The surface this binder covers on its target, an OsmC family protein from Cyanophyceae, is a largely hydrophobic stretch of helix bordered by loops. The binder, an 83-residue minibinder, starts out with two helices laid against it. All the structures and binding effects described here are computed by a model, and none is measured in a laboratory.

Target sequence: MDQRLFQFRLRSSHPAPERATGDLVVEFLTPEGQWESQQLSLTMPGFRLYLISLLLCQHTYLVANARERQLPLERVEASFEVTTSSTWIVERVEGDFRMGLDPAASAEERDRVDAEAIAWMQERMTHCPISRNLPEGVPKQIGLRLAEA

Starting binder sequence: MEEIGRIVEARSYRDDDGYIVIEVEDANGDEYEFEFDPRKISRTGLMIFLAALAALAFQSGNPELTERFLDFLEDVFDEYDSQ

In silico complex, binder last:
Amino acid sequence: MDQRLFQFRLRSSHPAPERATGDLVVEFLTPEGQWESQQLSLTMPGFRLYLISLLLCQHTYLVANARERQLPLERVEASFEVTTSSTWIVERVEGDFRMGLDPAASAEERDRVDAEAIAWMQERMTHCPISRNLPEGVPKQIGLRLAEA
Amino acid sequence: MEEIGRIVEARSYRDDDGYIVIEVEDANGDEYEFEFDPRKISRTGLMIFLAALAALAFQSGNPELTERFLDFLEDVFDEYDSQ
């Protein structure tokens, strides 16, 4: 087995009214099978930091575009996987982002999160600057959906 | 609590010799300058460096900083591609 798998998950909060990112946690699945919270620094393993930057870039695009559309986004949860060759060449990127809406949001606000809005944000996430600069031809599967209540 | 090395500002430009110059400021007010010869650094190498800076900026959660950093990332790649 020559491929390598890097698995991450993310959770964040976006309190009203600004919907800026409040709490943000990124976890990495260690080879021992434990989810480890990541403290980002320039001294951490560089390839891991690179992969986390890709996740955060996509997350930032989600949050920014949701704010632009005035969506009542309160929470994000994500799982994120990167598959590489044995020499750490990125071969596939898969993300699954789940949006939790503000429970105090009106029906009108919730209706803003329709299929068109989700498709629009999903498309823009694949073109965040770091995603846009992955090697040509690398499949990017970025799912975006409402979290089940 | 102040985080040492946390990036709060960044900009780029092409100098007279054609180098891509990246300047960053951290939360302590310290400034750093990096120069890259686009003939010697690969696009992937530059992306890895920028990704490290971006991660430090994005973790702040500050929307004004993150928006500026997204613009900064696009500007750097535009500078690289203009060679």
């Amino acid at each position: 087995m020559d491929q390598r798998l890097f698995q991450f998950r993310l959770r964040s909060s976006h309190p009203a009214p600004e919907r800026a990112t409040g709490d943000l946690v990124v976890e990495f699945l260690t080879p021992e099978g434990q989810w480890e919270s990541q403290q980002l620094s320039l001294t951490m393993p560089g390839f891991r930091l690179y992969l986390i930057s890709l996740l955060l870039c996509q997350h930032t695009y989600l949050v920014a575009n949701a704010r632009e559309r005035q969506l009542p986004l309160e929470r994000v949860e994500a799982s994120f996987e990167v598959t590489t060759s044995s020499t750490w060449i990125v071969e596939r990127v898969e993300g699954d982002f789940r949006m939790g809406l503000d429970p105090a949001a009106s029906a009108e606000e919730r209706d803003r999160v329709d299929a068109e809005a989700i498709a629009w944000m999903q498309e823009r996430m694949t073109h965040c600057p770091i995603s846009r600069n992955l090697p040509e031809g690398v499949p990017k599967q970025i799912g975006l959906r409402l979290a089940e209540a | 609590m102040e985080e040492i090395g946390r990036i709060v500002e960044a900009r780029s430009y092409r100098d007279d010799d054609g180098y891509i110059v990246i300047e960053v400021e951290d939360a302590n007010g310290d400034e750093y300058e990096f120069e890259f010869d686009p003939r010697k650094i690969s696009r992937t190498g530059l992306m890895i460096f920028l990704a490290a800076l971006a991660a430090l900026a994005f973790q702040s959660g500050n929307p004004e900083l993150t928006e500026r950093f997204l613009d900064f990332l696009e500007d750097v790649f535009d500078e690289y591609d203009s060679q």

Every edit is made in the binder, and each variant is compared with the reference, the best design up to that point.

Binder G5, in the N-terminal loop, has no steady contact with the target. What does G5T do?

Prediction: Binding improves greatly, and this variant becomes the reference. T5 packs on target S41, as does binder E3, while binder I4 packs on target L42 and forms a backbone-to-backbone hydrogen bond with it. Threonine is less flexible than glycine and favors extended backbones, which probably helps the two loops pair.

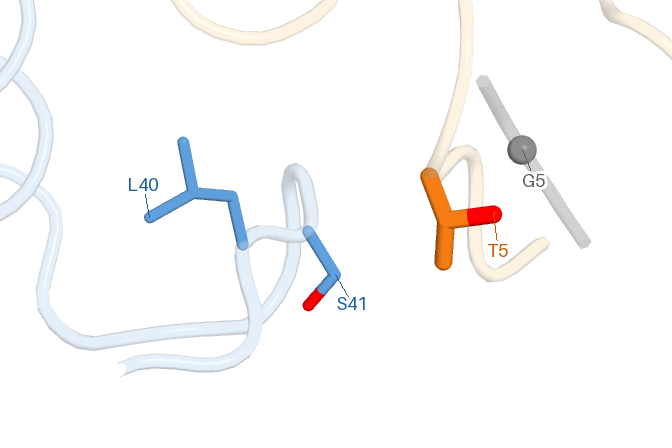
G5T beside target L40 and S41, with the old binder laid onto the new pose, the old residue gray, the new one orange and target residues blue. Throughout, dashed lines are the polar contacts of just the one model drawn; only those that persist from model to model count as bonds in the text.

Binder E3 now rests on target S41. How does the shorter acid of E3D fare?

Prediction: Binding is improved, so the edit is kept. D3 hydrogen-bonds to target S41 and T43 and to the backbone of L42 and T43. The shorter side chain seems to hold its carboxylate at a suitable distance from these donors.

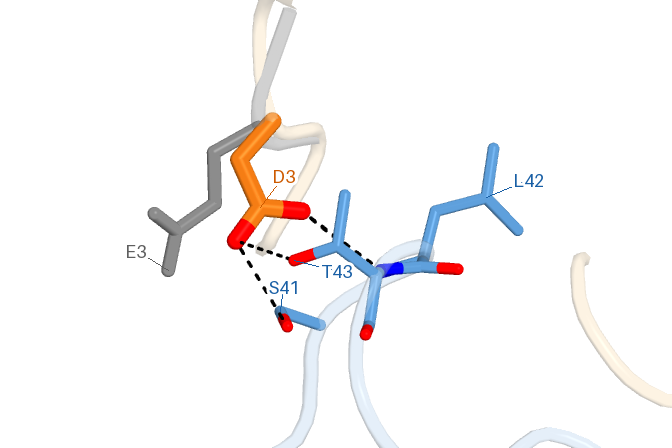
E3D with target S41, L42 and T43.

In the binder's first helix, A55 packs on target S53. What follows from A55I?

Prediction: Binding is sharply reduced, and the model cannot place the binder reliably. The helix probably lies too close to the target here for a bulky, branched side chain.

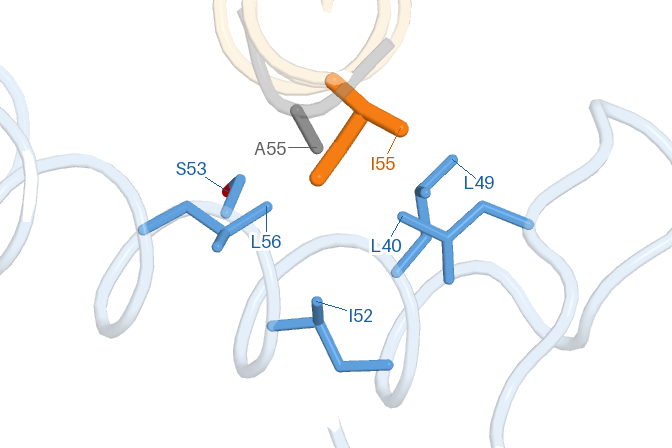
A55I among target L40, L49, I52, S53 and L56.

On the same helix, T44 has no steady partner, while M47 packs on target Y50 and N133. What about T44Y+M47L?

Prediction: Binding falls steeply. With no trustworthy pose, there are no contacts to explain why, and neither edit can be singled out.

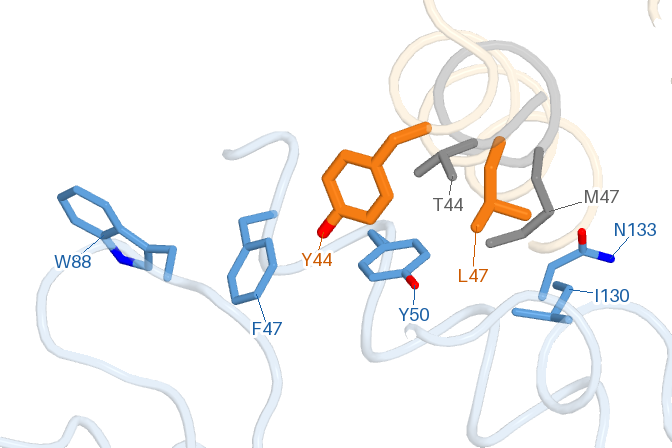
T44Y+M47L near target F47, Y50, W88, I130 and N133.

Binder F49 makes no lasting contact with the target, and binder Q59 lies against target L40. How does F49L+Q59A compare?

Prediction: Binding is much reduced, and the pose becomes uncertain. F49 might support the binder's own fold, but the pair leaves the cause open.

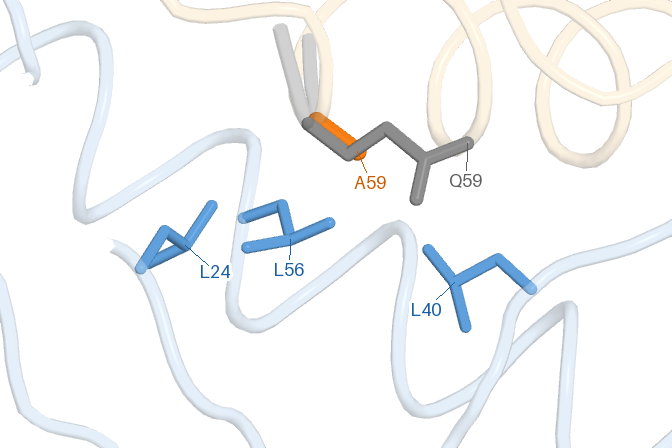
Q59A with target L24, L40 and L56.

Binder I4 packs on target L42 and pairs with its backbone. What happens with the isomer, I4L?

Prediction: Binding is reduced. L4 keeps both interactions, but binder D3 loses its hydrogen bond to the backbone of target T43. Isoleucine, branched next to the backbone, may hold this extended segment better.

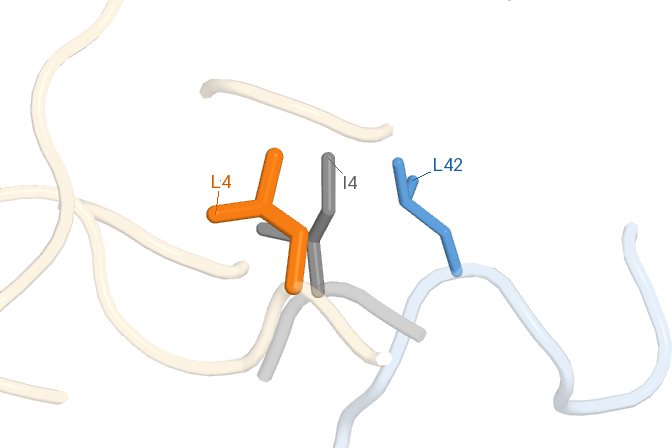
I4L beside target L42.

In the binder's second helix, T66 packs on target T60. What is the effect of T66S, which removes a methyl group?

Prediction: Binding drops heavily, and no dependable pose emerges. The methyl may fill a small space against target T60, though that alone hardly explains so large a loss.

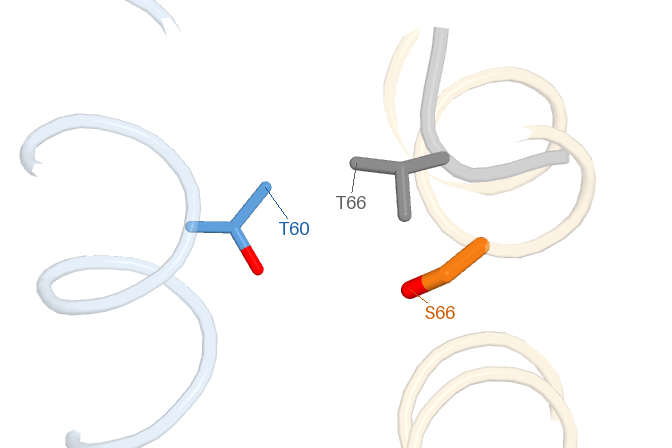
T66S beside target T60.

Binder A51 touches target Y50 and I130. What comes of adding a hydroxyl with A51S?

Prediction: Binding is essentially unchanged, and the reference stays. S51 still meets target Y50 but leaves I130, and binder D3 loses its bond to the target T43 backbone. A small side chain seems tolerated, with the hydroxyl finding no target partner.

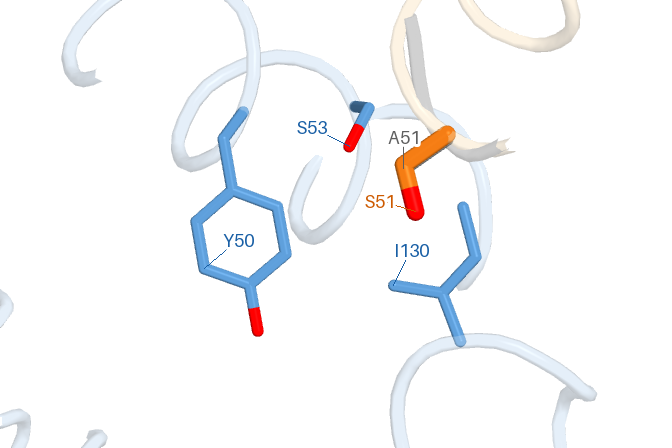
A51S with target Y50, S53 and I130.

Binder A52 packs on target L49, and binder Q59 on target L40. Where does A52K+Q59A lead?

Prediction: Binding improves, and both edits are carried forward. K52 lies across target G46, L49 and Y50, probably using its long hydrocarbon stem, while A59 only grazes target L24, L40 and L56. Binder F34 and L53 also pick up target L42. The credit cannot be divided, but Q59A is evidently tolerable here, which casts suspicion on F49L in the earlier pair.

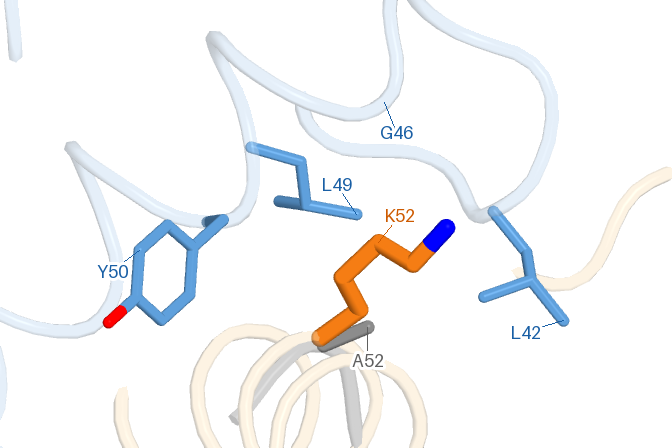
A52K with target L42, G46, L49 and Y50.

Binder T44 still lacks a steady contact, and binder A51 sits on target Y50 and I130. What does T44Y+A51G bring?

Prediction: Binding is improved, making this the reference. Y44 packs on target I89 and P135 and hydrogen-bonds to the backbone of W88 and V90, a job suited to a ring tipped with a hydroxyl. The backbone of G51 hydrogen-bonds to target S53. Glycine may let the helix settle closer as tyrosine reaches the loop, but neither edit is tested alone.

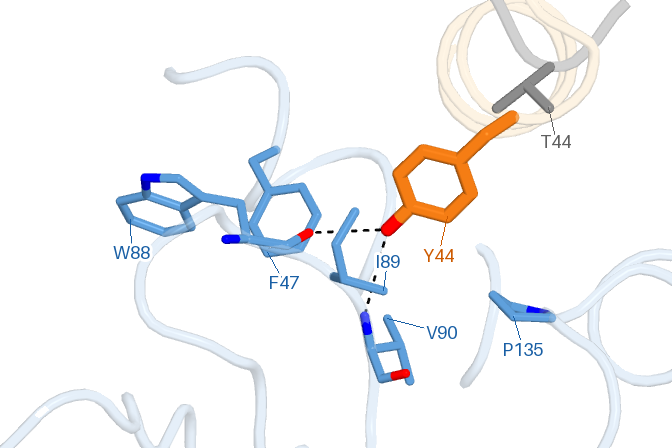
T44Y with target F47, W88, I89, V90 and P135.

Binder M47 now packs on target Y50, N133 and L134. How does M47L do by itself?

Prediction: Binding improves, and the edit joins the reference. L47 keeps those partners and adds target I130, which binder A54 now touches too. Branched leucine appears to fit this mostly nonpolar pocket well. T44Y+M47L reduced predicted binding earlier, so the surrounding edits, perhaps A51G, seem to matter.

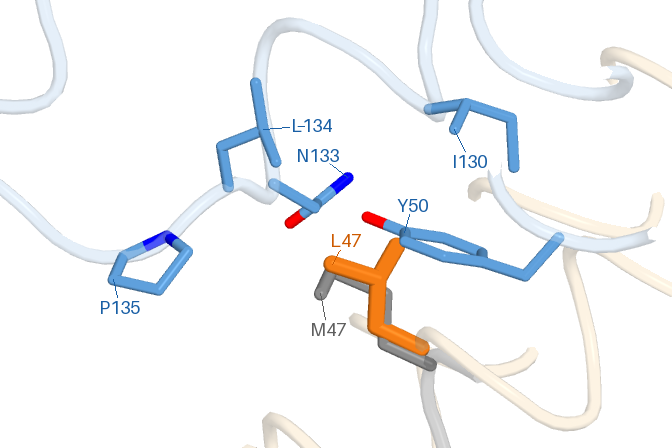
M47L among target Y50, I130, N133, L134 and P135.

Binder L56 packs on target L40, S41, L42 and L49. What does the unbranched chain of L56M change?

Prediction: Binding is reduced. M56 loses target L49, and the binder's N-terminal loop gives up contacts with target S41, L42 and T43, including the backbone pairing. Leucine may brace the target loop where that segment docks.

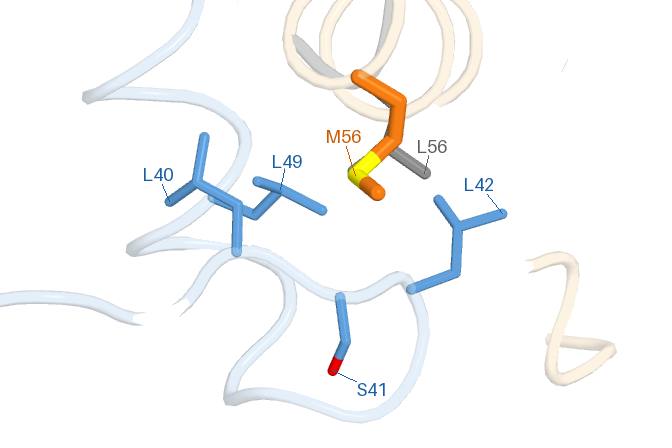
L56M with target L40, S41, L42 and L49.

E9, in the binder's first strand, has no steady target contact. What is the result of E9G?

Prediction: Binding stays about level, and the edit is not kept. G9 makes no steady contact either, as expected for a position away from the interface.

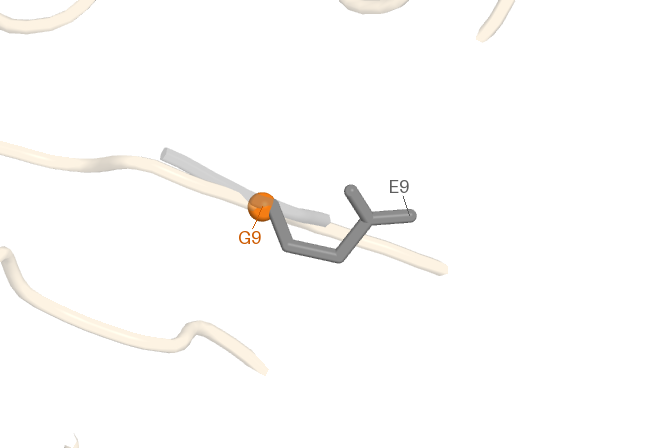
E9G, with no target residue close enough to be drawn.

Binder F77, in the second helix, packs on target N133. How does F77K fare?

Prediction: Binding suffers a large reduction. K77 only brushes target N133, and binder Y44 loses its hold on target W88, I89 and V90. A flexible, charged chain probably cannot supply the ring's broad packing surface, and the disturbance seems to spread.

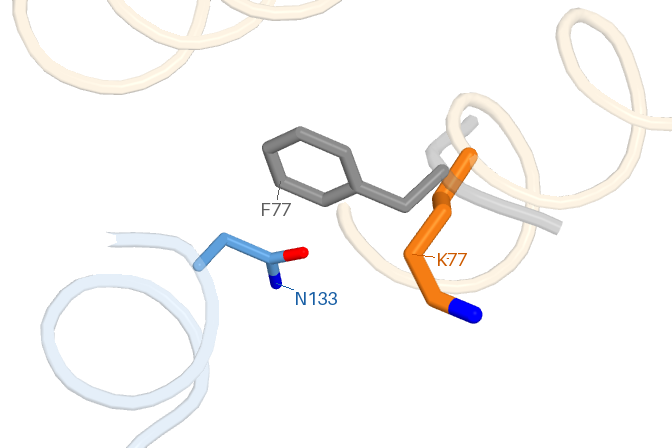
F77K beside target N133.

One helical turn away, binder L73 packs on target P129 and I130. What happens with L73E?

Prediction: Binding is greatly reduced. E73 retains target I130 but not P129, while binder L47 loses target L134 and binder A54 loses I130. Placing a charge against this nonpolar patch is likely to be costly.

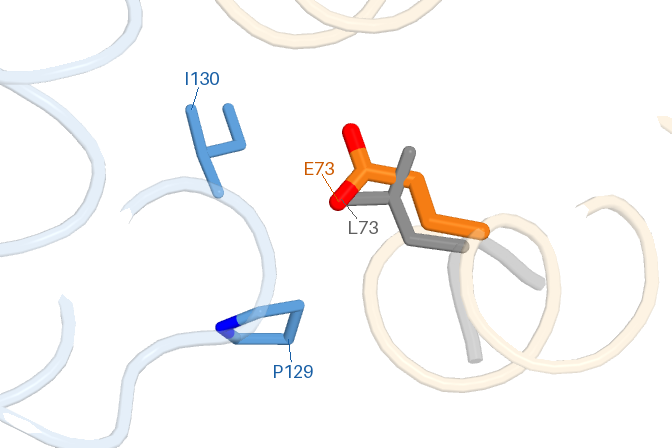
L73E with target P129 and I130.

F34, in the binder's third strand, is in light contact with target L42. What does F34Y do?

Prediction: Binding shows no real change, so the reference stands. Y34 touches target L42 just as lightly, and binder D3 loses a hydrogen bond to target T43. This peripheral position seems to accept either ring.

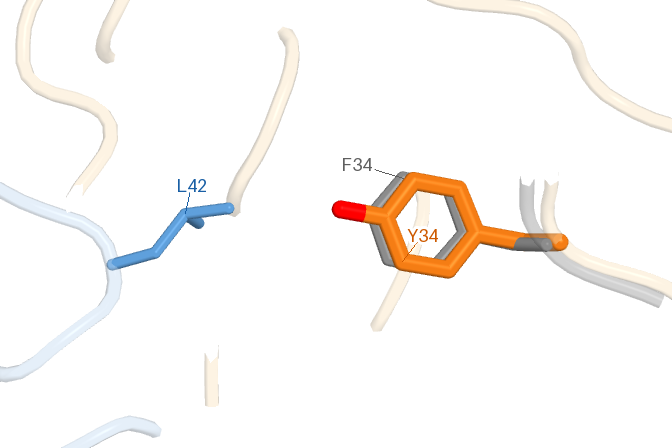
F34Y beside target L42.

Binder F77 lies on target N133 in the reference. What if it gains a hydroxyl, as F77Y?

Prediction: Binding is reduced. Y77 still packs on target N133, but binder I48 loses target F47 and binder A54 loses target I130, despite added hydrogen bonds from binder D3 and G61. Taken with F77K, this suggests that the position prefers a wholly nonpolar ring.

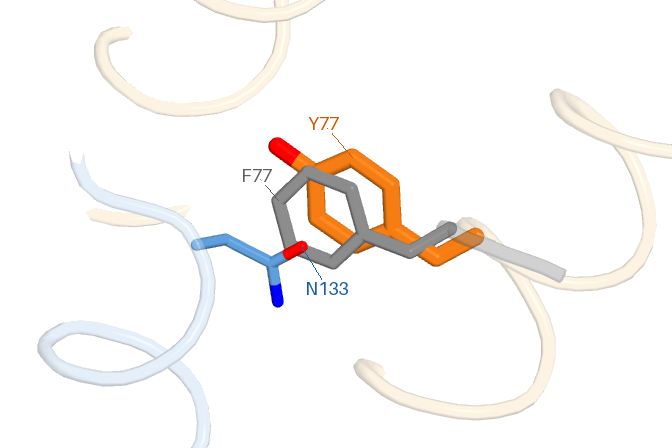
F77Y beside target N133.

The best design overall carries E3D+G5T+T44Y+M47L+A51G+A52K+Q59A. Its predicted binding is greatly improved over the start, and its interface is modelled with confidence.

Final binder sequence: MEDITRIVEARSYRDDDGYIVIEVEDANGDEYEFEFDPRKISRYGLLIFLGKLAALAFASGNPELTERFLDFLEDVFDEYDSQ

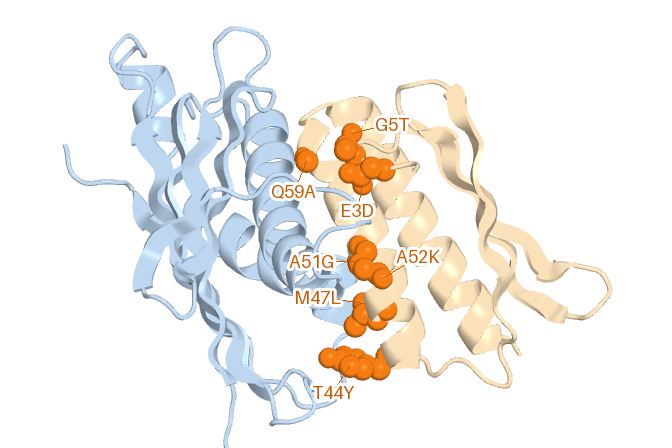
The final complex, with the target pale blue, the binder pale orange and side chains that differ from the start as orange spheres.

For this target, the predictions favor an extended binder segment along the target loop from S41 to T43, with a short acid at binder position 3 and isoleucine and threonine at 4 and 5. In the binder's first helix they favor leucine at 47 against target Y50, I130 and L134, leucine at 56 against target L40, L42 and L49, and small residues at 51 and 55, facing target S53. Tyrosine at binder 44, reaching the target loop around I89, and lysine at binder 52, lying over target L49 and Y50, belong to the favored set, though each enters with a partner edit. The binder's second helix does best with threonine at 66 on target T60, leucine at 73 on target P129 and I130, and phenylalanine at 77 on target N133.

The predictions argue against bulk at binder 55, charge at 73 or 77, and even the conservative edits I4L, L56M, T66S and F77Y. They also suggest judging each edit in context, since a pair that lowers predicted binding in one design can be part of a better one.